Scientist: The target is an MmcQ/YjbR family DNA-binding protein from Bacteroidota, with this sequence: MKKMNAGYLSIIREIMIGLPGVSEGICFGTAAFYVSKKLLVRMKEDSETLVVYTPDRDEWTVRDENVFFITDHYKNYPFVLVNLVKVKKSDLLLILTEAWRSRAGKKLLQKPLK

The starting design is a 65-residue minibinder: MSEEKFNEIVKYAKKFDLSEKAVKELIKLFKKGVSYADIKFLFQEPGGNEDDFEQFAKRVKELLN

A model of the two together, with the target as the first chain:
Amino acid sequence: MKKMNAGYLSIIREIMIGLPGVSEGICFGTAAFYVSKKLLVRMKEDSETLVVYTPDRDEWTVRDENVFFITDHYKNYPFVLVNLVKVKKSDLLLILTEAWRSRAGKKLLQKPLK
Amino acid sequence: MSEEKFNEIVKYAKKFDLSEKAVKELIKLFKKGVSYADIKFLFQEPGGNEDDFEQFAKRVKELLN
């Protein structure tokens, strides 16, 4: 009985627009966000799971394994899956901002965040 | 862009459940200069292996050049 929910994408888009140099595209029919030609975030086709770049993947899964998890495909990649149904907005903002900070490059990192 | 080469890439990509739209999206990432490693990651999400990606990428590079 669960309906597709476009509300999560709107929240993610609003956060990502506030990060310098971020551009939006579509991959596999869903939204993806990039900075400095590097992938930050991709929405999964269920619209309730987000793929997020992180160099600190183990720290996120320990923080809340019901929200931050991986599957076999992701085990050798620096990406973590995020359960958008359960994630706190503060954690979502943090993981997305940290993803941007880790991939943005020096010029963009010197710009103030909105 | 050569329509014949593009159609060959689409036919090849169907082996990995990549639609024509998905192929166009991946080609756009190559054109934008998105990290090869990140494009490879995205390609392999449906289940394609590394050799399949290398052949896909070779065909895309030939199309773009």
């Amino acid at each position: 009985m669960k309906k597709m929910n476009a509300g999560y994408l709107s929240i993610i888009r609003e956060i990502m627009i506030g990060l310098p140099g971020v551009s939006e595209g579509i991959c596999f029919g869903t939204a993806a966000f990039y900075v400095s030609k590097k992938l930050l975030v991709r929405m999964k086709e269920d619209s309730e799971t987000l793929v997020v770049y992180t160099p600190d993947r183990d720290e996120w899964t320990v923080r809340d394994e019901n929200v931050f998890f991986i599957t076999d495909h992701y085990k050798n990649y620096p990406f973590v899956l995020v359960n958008l149904v359960k994630v706190k907005k503060s954690d979502l903002l943090l993981i997305l901002t940290e993803a941007w900070r880790s991939r943005a490059g020096k010029k963009l990192l010197q710009k103030p965040l909105k | 862009m050569s329509e014949e080469k593009f159609n060959e890439i689409v036919k090849y990509a169907k082996k990995f459940d990549l639609s024509e739209k998905a192929v166009k999206e991946l080609i756009k990432l190559f054109k934008k200069g998105v990290s090869y490693a990140d494009i490879k990651f995205l390609f392999q999400e449906p289940g394609g292996n590394e050799d399949d990606f290398e052949q896909f990428a070779k065909r895309v590079k030939e199309l773009l050049n």

Where does it sit?

Colleague: Across target strands and loops. Binder helix 2 meets target F28 and Y34, while helix 3 covers a hydrophobic patch around target L39, flanked by R42 and R103. All structures and changes in binding here are computed, not measured.

Scientist: What do the mutations E25L, L26F and S35A do?

Colleague: In helix 2, E25 hydrogen-bonds to the backbone of target F28 and G29, and L26 touches F28. Loop residue S35 pairs backbones with target K37. Predicted affinity falls sharply, leaving no reliable pose, perhaps partly because leucine cannot supply E25's hydrogen bonds.

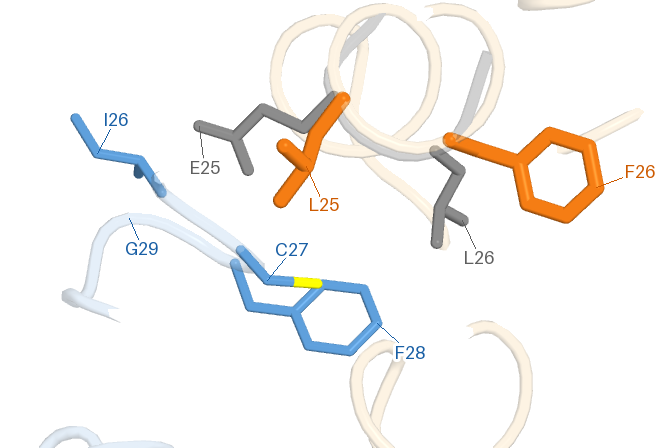
E25L and L26F overlaid on the earlier pose near target F28 and G29, with old side chains gray, new ones orange and target residues blue. Only one of the repeated predictions is pictured each time, with dashes for its possible hydrogen bonds; only those that persist from model to model count as bonds in the text.

Scientist: And F41A with Q44L, in helix 3?

Colleague: F41 nestles among target L39, V51, Y74, Y77 and F79; Q44 hydrogen-bonds to Y77. This design is predicted to bind far worse and cannot be placed confidently. Alanine probably leaves that pocket empty.

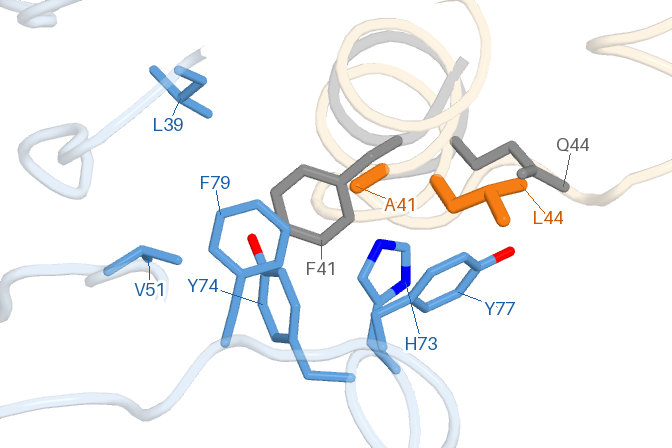
F41A and Q44L near target L39, Y74 and Y77.

Scientist: What about L18I, L29E and D38E?

Colleague: Binder L18, in a loop, touches target F28, and L29 touches target Y34. D38, in helix 3, bonds to target L39's backbone and forms a salt bridge with R103. The modelled interface deteriorates badly, with no dependable geometry to show which mutation matters.

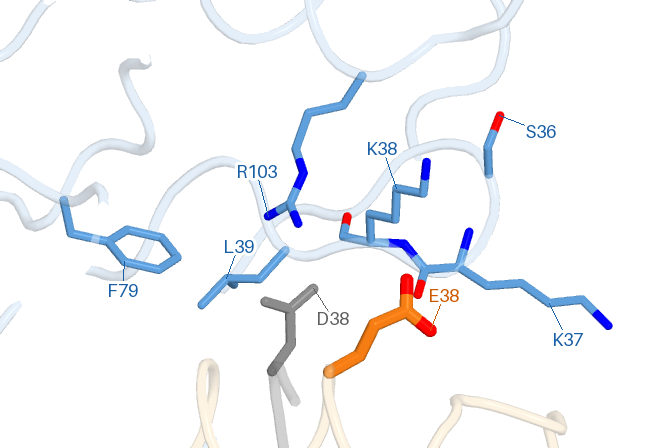
D38E overlaid on the earlier pose near target L39 and R103.

Scientist: E25A, F41W and F43V?

Colleague: E25 holds the target's F28 loop and F41 fills the pocket, while F43 has no steady contact. These mutations are predicted to destabilize the complex greatly. The pose is uncertain, but tryptophan may be too bulky.

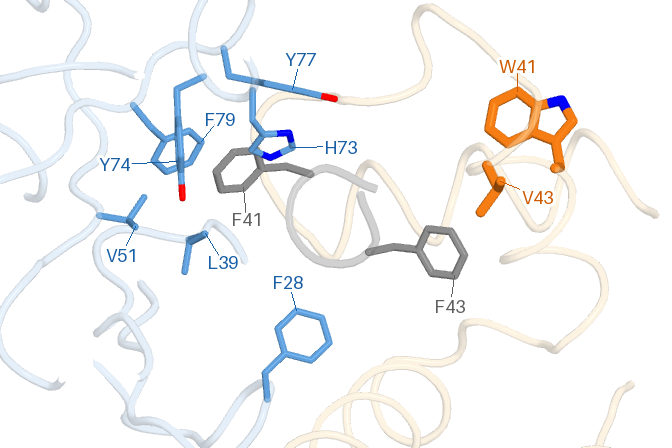
F41W and F43V overlaid on the earlier pose near target F28, Y74 and Y77.

Scientist: How about L18T, E25I and F41E?

Colleague: Binder L18 and E25 meet the target's F28 loop, and F41 its pocket. Predicted affinity drops steeply, and no clear pose emerges. Burying glutamate among hydrophobic residues is plausibly costly.

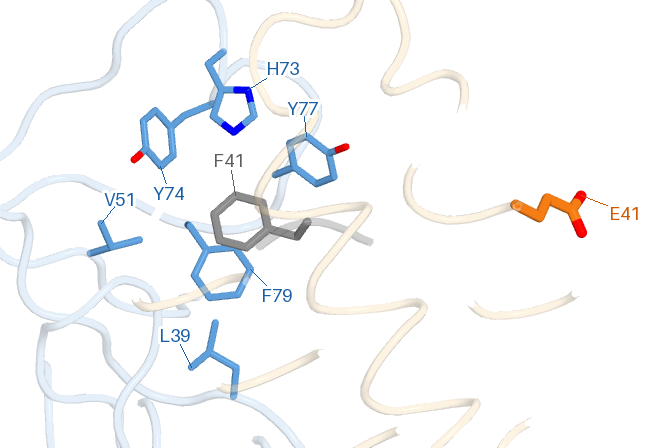
F41E overlaid on the earlier pose near target L39, V51 and F79.

Scientist: And L18V with F41L?

Colleague: These replace the binder's L18 contact with target F28 and its ring in the pocket. The design is predicted to bind worse, with uncertain placement. The milder loss suggests leucine partly substitutes for phenylalanine, though the accompanying mutations differ.

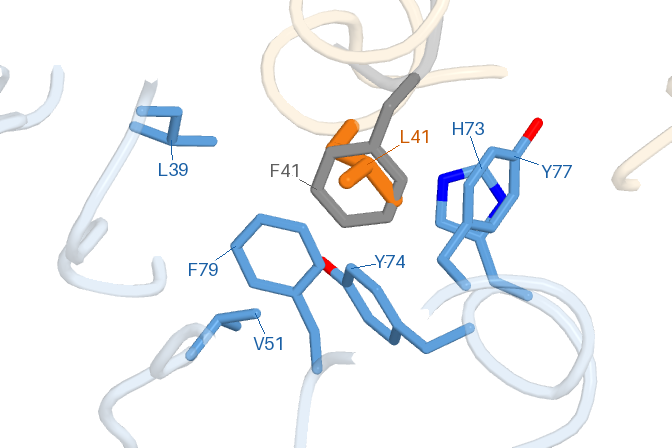
F41L near target V51, Y74 and F79.

Scientist: What happens with E25Y and K32Y?

Colleague: E25 bonds to the target loop's backbone, and K32, also in helix 2, grazes target K37. The modelled interface deteriorates severely. Without a trustworthy pose, crowding by tyrosine is only a guess.

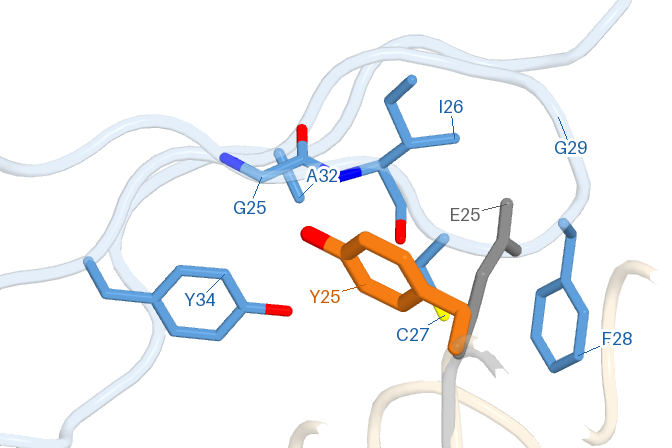
E25Y overlaid on the earlier pose near target F28 and G29.

Scientist: L29Y with L42E?

Colleague: L29 rests against target Y34, and L42, in helix 3, against target C27 and L39. Predicted affinity falls a long way, leaving the pose unresolved. Glutamate probably suits that nonpolar surface poorly.

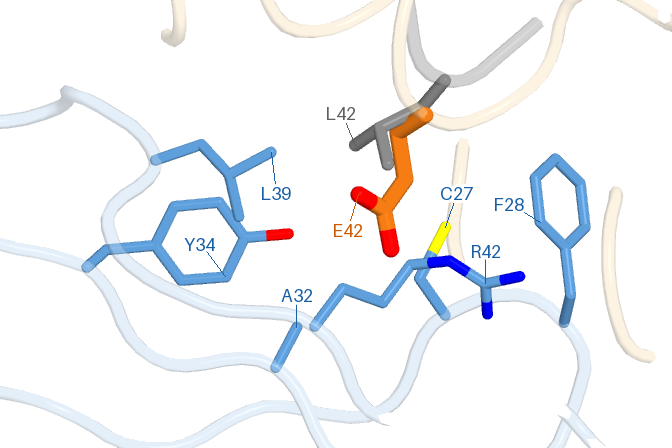
L42E overlaid on the earlier pose near target C27 and L39.

Scientist: What about S35D and P46A?

Colleague: S35 pairs with target K37's backbone, and P46, in helix 3, touches target F28. The pair is predicted to stabilize the complex, giving the best design so far, so both carry forward. Those contacts persist and D35 adds target K38, although binder A22 and E25 lose contacts with F28. Aspartate may suit the nearby lysines, and alanine the helix.

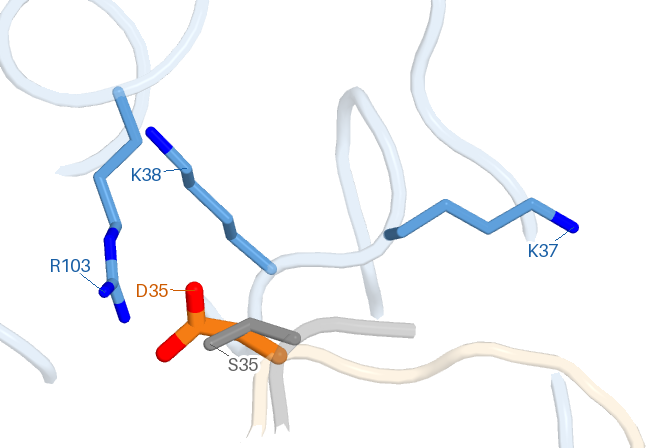
S35D near target K37, K38 and R103.

Scientist: And K21F, L29H and V34I?

Colleague: K21, in helix 2, has no steady partner. L29 now only brushes target C27 and Y34, and binder loop residue V34 touches that tyrosine. Predicted affinity rises, and all three are kept. F21 covers target F28 and G29, H29 contacts target C27 and hydrogen-bonds to Y34, and I34 reaches target Y34 and K37. Fuller coverage probably helps, but no mutation is isolated.

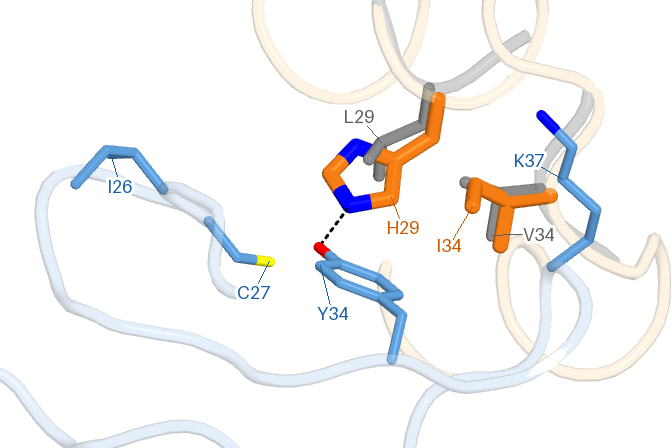
L29H and V34I near target C27, Y34 and K37.

Scientist: How do D38Q, Q44L and E45W fare?

Colleague: D38 pairs with target R103, and Q44 now meets target H73 and Y77. Binder E45, in helix 3, forms salt bridges with target R42 and K44 and hydrogen-bonds to Y74. Against the best design so far, this is predicted to bind much worse. No pose is dependable; removing both charges may be responsible.

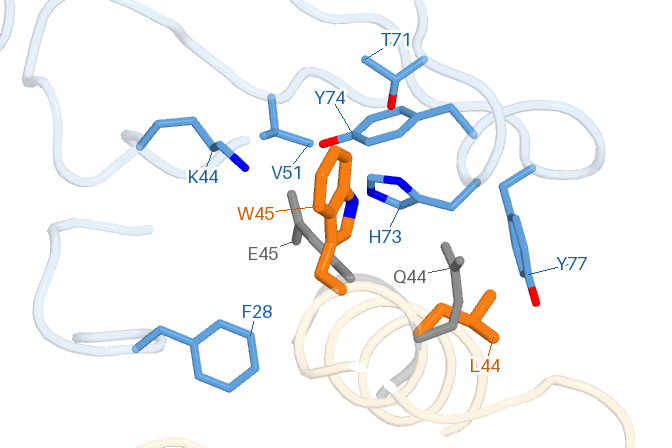
E45W and Q44L overlaid on the earlier pose near target K44, Y74 and Y77.

Scientist: D38N with Q44L?

Colleague: D38 holds target L39 and R103, and Q44 target H73 and Y77. Predicted affinity plunges, with no settled pose. Asparagine keeps aspartate's size without its charge, which may matter, though Q44L could contribute.

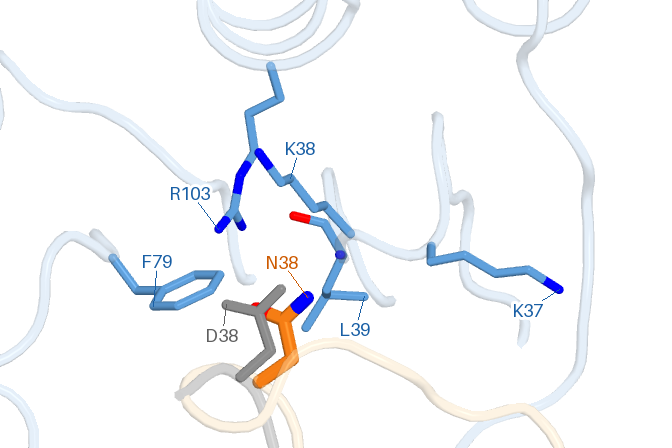
D38N overlaid on the earlier pose near target L39 and R103.

Scientist: And K32F with D38Q?

Colleague: K32's backbone bonds to target K37, while D38 pairs with target R103. The modelled interface deteriorates greatly. F32 lies against K37, and Q38 hydrogen-bonds to R103 without a salt bridge. Binder L26 and H29 also lose contacts, so both lost charge and a disturbed helix 2 may count.

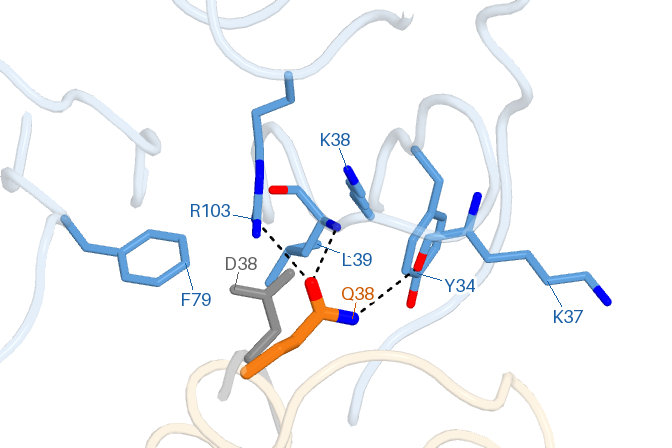
D38Q near target K37, L39 and R103.

Scientist: What of L26E, H29S and F41Y?

Colleague: L26 touches target F28, H29 meets target C27 and Y34, and F41 occupies the pocket. The combination is predicted to destabilize the complex severely, leaving placement unclear. A charge beside F28 or a hydroxyl in the pocket could be unfavorable.

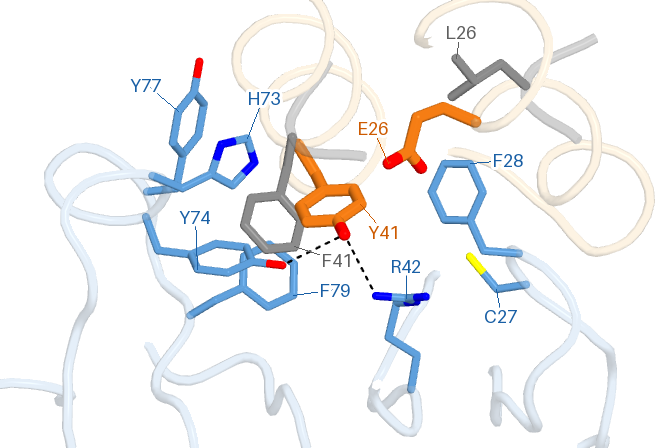
F41Y and L26E near target F28, Y74 and F79.

Scientist: D38F and A46M?

Colleague: D38 engages target L39 and R103, and A46 touches target F28. This design is predicted to bind far worse and has no convincing pose. Phenylalanine cannot make aspartate's polar bonds, a likely factor.

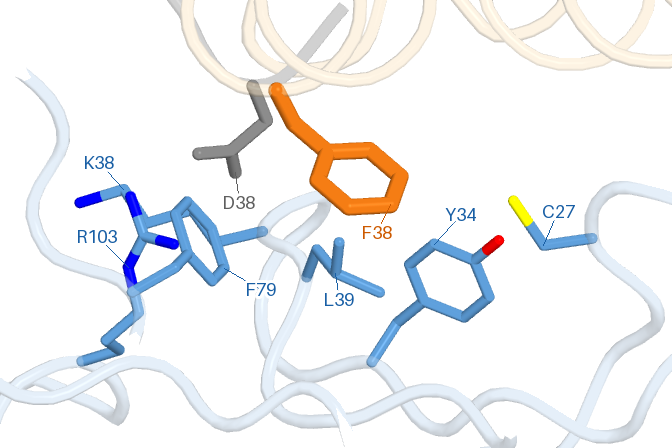
D38F overlaid on the earlier pose near target L39 and R103.

Scientist: How about A22K with E25S?

Colleague: In helix 2, A22 skims target F28, while E25 touches it and bonds to its backbone. The modelled interface improves, and both mutations join the best design so far. K22 lies along F28 and forms a salt bridge with target E45, while S25 preserves the backbone bond. The added charge pair may help, with serine's hydroxyl standing in for glutamate.

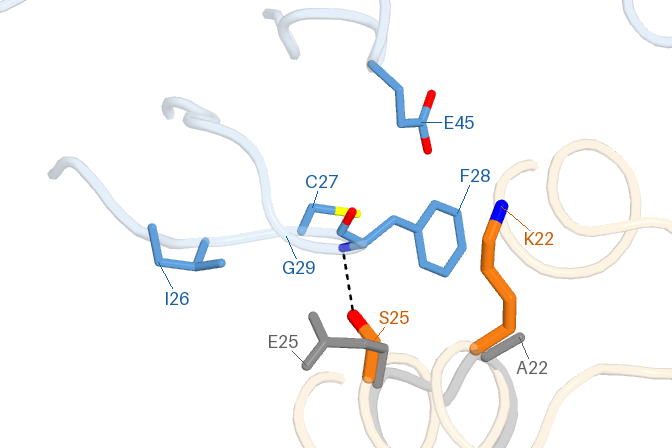
E25S and A22K near target F28 and E45.

Scientist: And binder I34Y with E45Y?

Colleague: I34 touches target Y34 and K37; binder E45 bonds to target R42 and Y74. Predicted affinity falls sharply. The pose shifts, taking binder Y34 to target D72 and H73, and binder Y45 to target Y77, P78 and F79. Added bulk and a lost salt bridge may dislodge the binder.

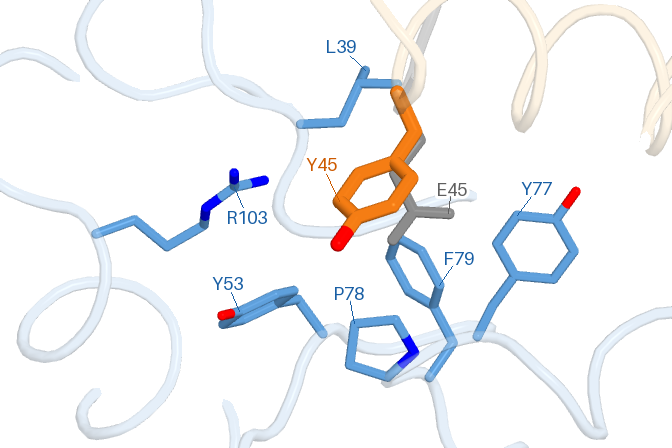
E45Y near target Y77, P78 and F79, with the old binder overlaid on the new pose.

Scientist: What do Q44M and E50P do?

Colleague: Q44 hydrogen-bonds to target Y77, which E50, in helix 4, scarcely reaches. Predicted affinity is essentially unchanged, and neither is kept. M44 contacts target H73, Y74 and Y77, while P50 stays peripheral. Nonpolar contact may offset the lost bond.

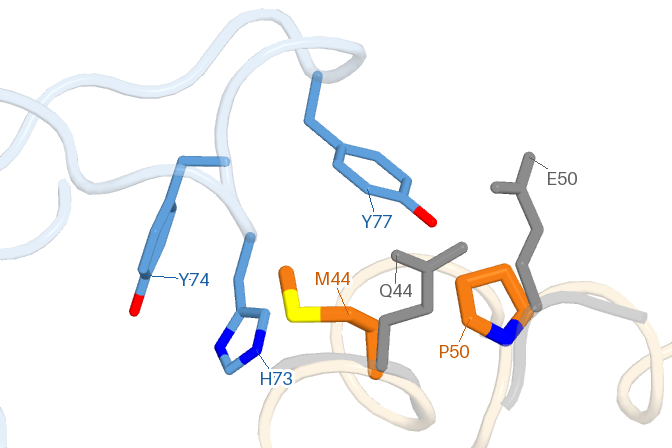
Q44M and E50P near target H73, Y74 and Y77.

Scientist: And D38E with Q44H?

Colleague: D38 holds target L39 and R103, and Q44 target Y77. The design is predicted to bind worse. E38 retains the backbone bond and salt bridge, and H44 meets target H73 and Y77, but binder positions 38 and 42 lose their packing against L39. The longer acid may fit less snugly.

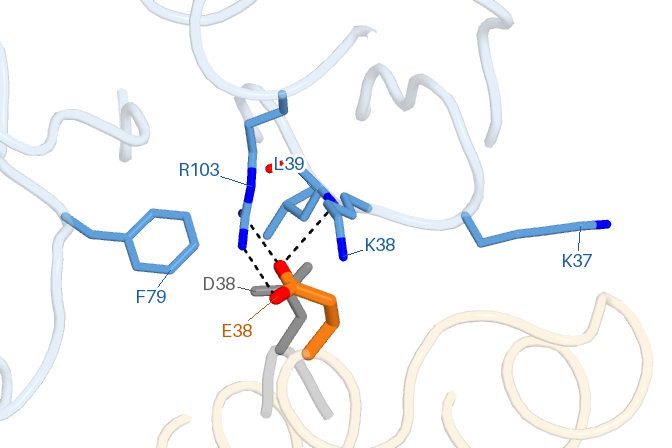
D38E near target K38, L39 and R103.

Scientist: Which design is best overall?

Colleague: The one carrying K21F, A22K, E25S, L29H, V34I, S35D and P46A. It has a confidently modelled interface and is predicted to bind far better than the start: MSEEKFNEIVKYAKKFDLSEFKVKSLIKHFKKGIDYADIKFLFQEAGGNEDDFEQFAKRVKELLN

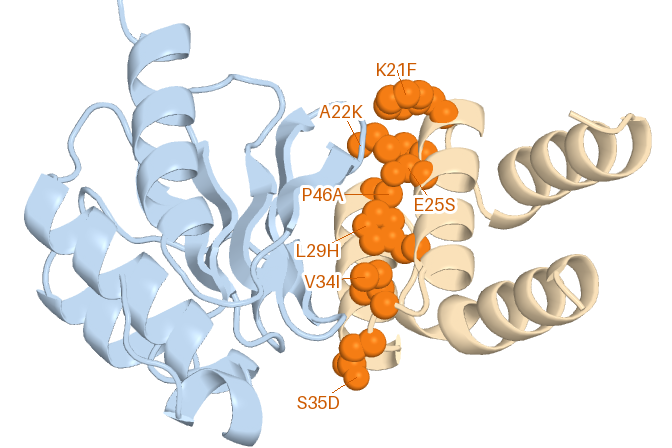
The final complex, with the target pale blue, the binder pale orange and side chains that differ from the start as orange spheres.

Scientist: So what does this target want from a binder?

Colleague: Mutations come in groups, so individual preferences are inferred. In binder helix 3, the predictions favor phenylalanine at 41 for the pocket, leucine at 42, aspartate at 38 for target L39 and R103, and glutamate at 45 for target R42 and Y74. Position 44 appears to accept glutamine or methionine.

They also favor surrounding target F28 with binder F21, L26 and A46, plus a backbone-bonding serine at 25 and a lysine at 22 reaching target E45. Binder H29 and I34 suit target Y34, and binder D35 complements target K38. Designs that neutralize the acids at 38 or 45, lengthen 38, replace F41 or put charge at 26 or 42 are all predicted to bind worse, so those are the changes to avoid.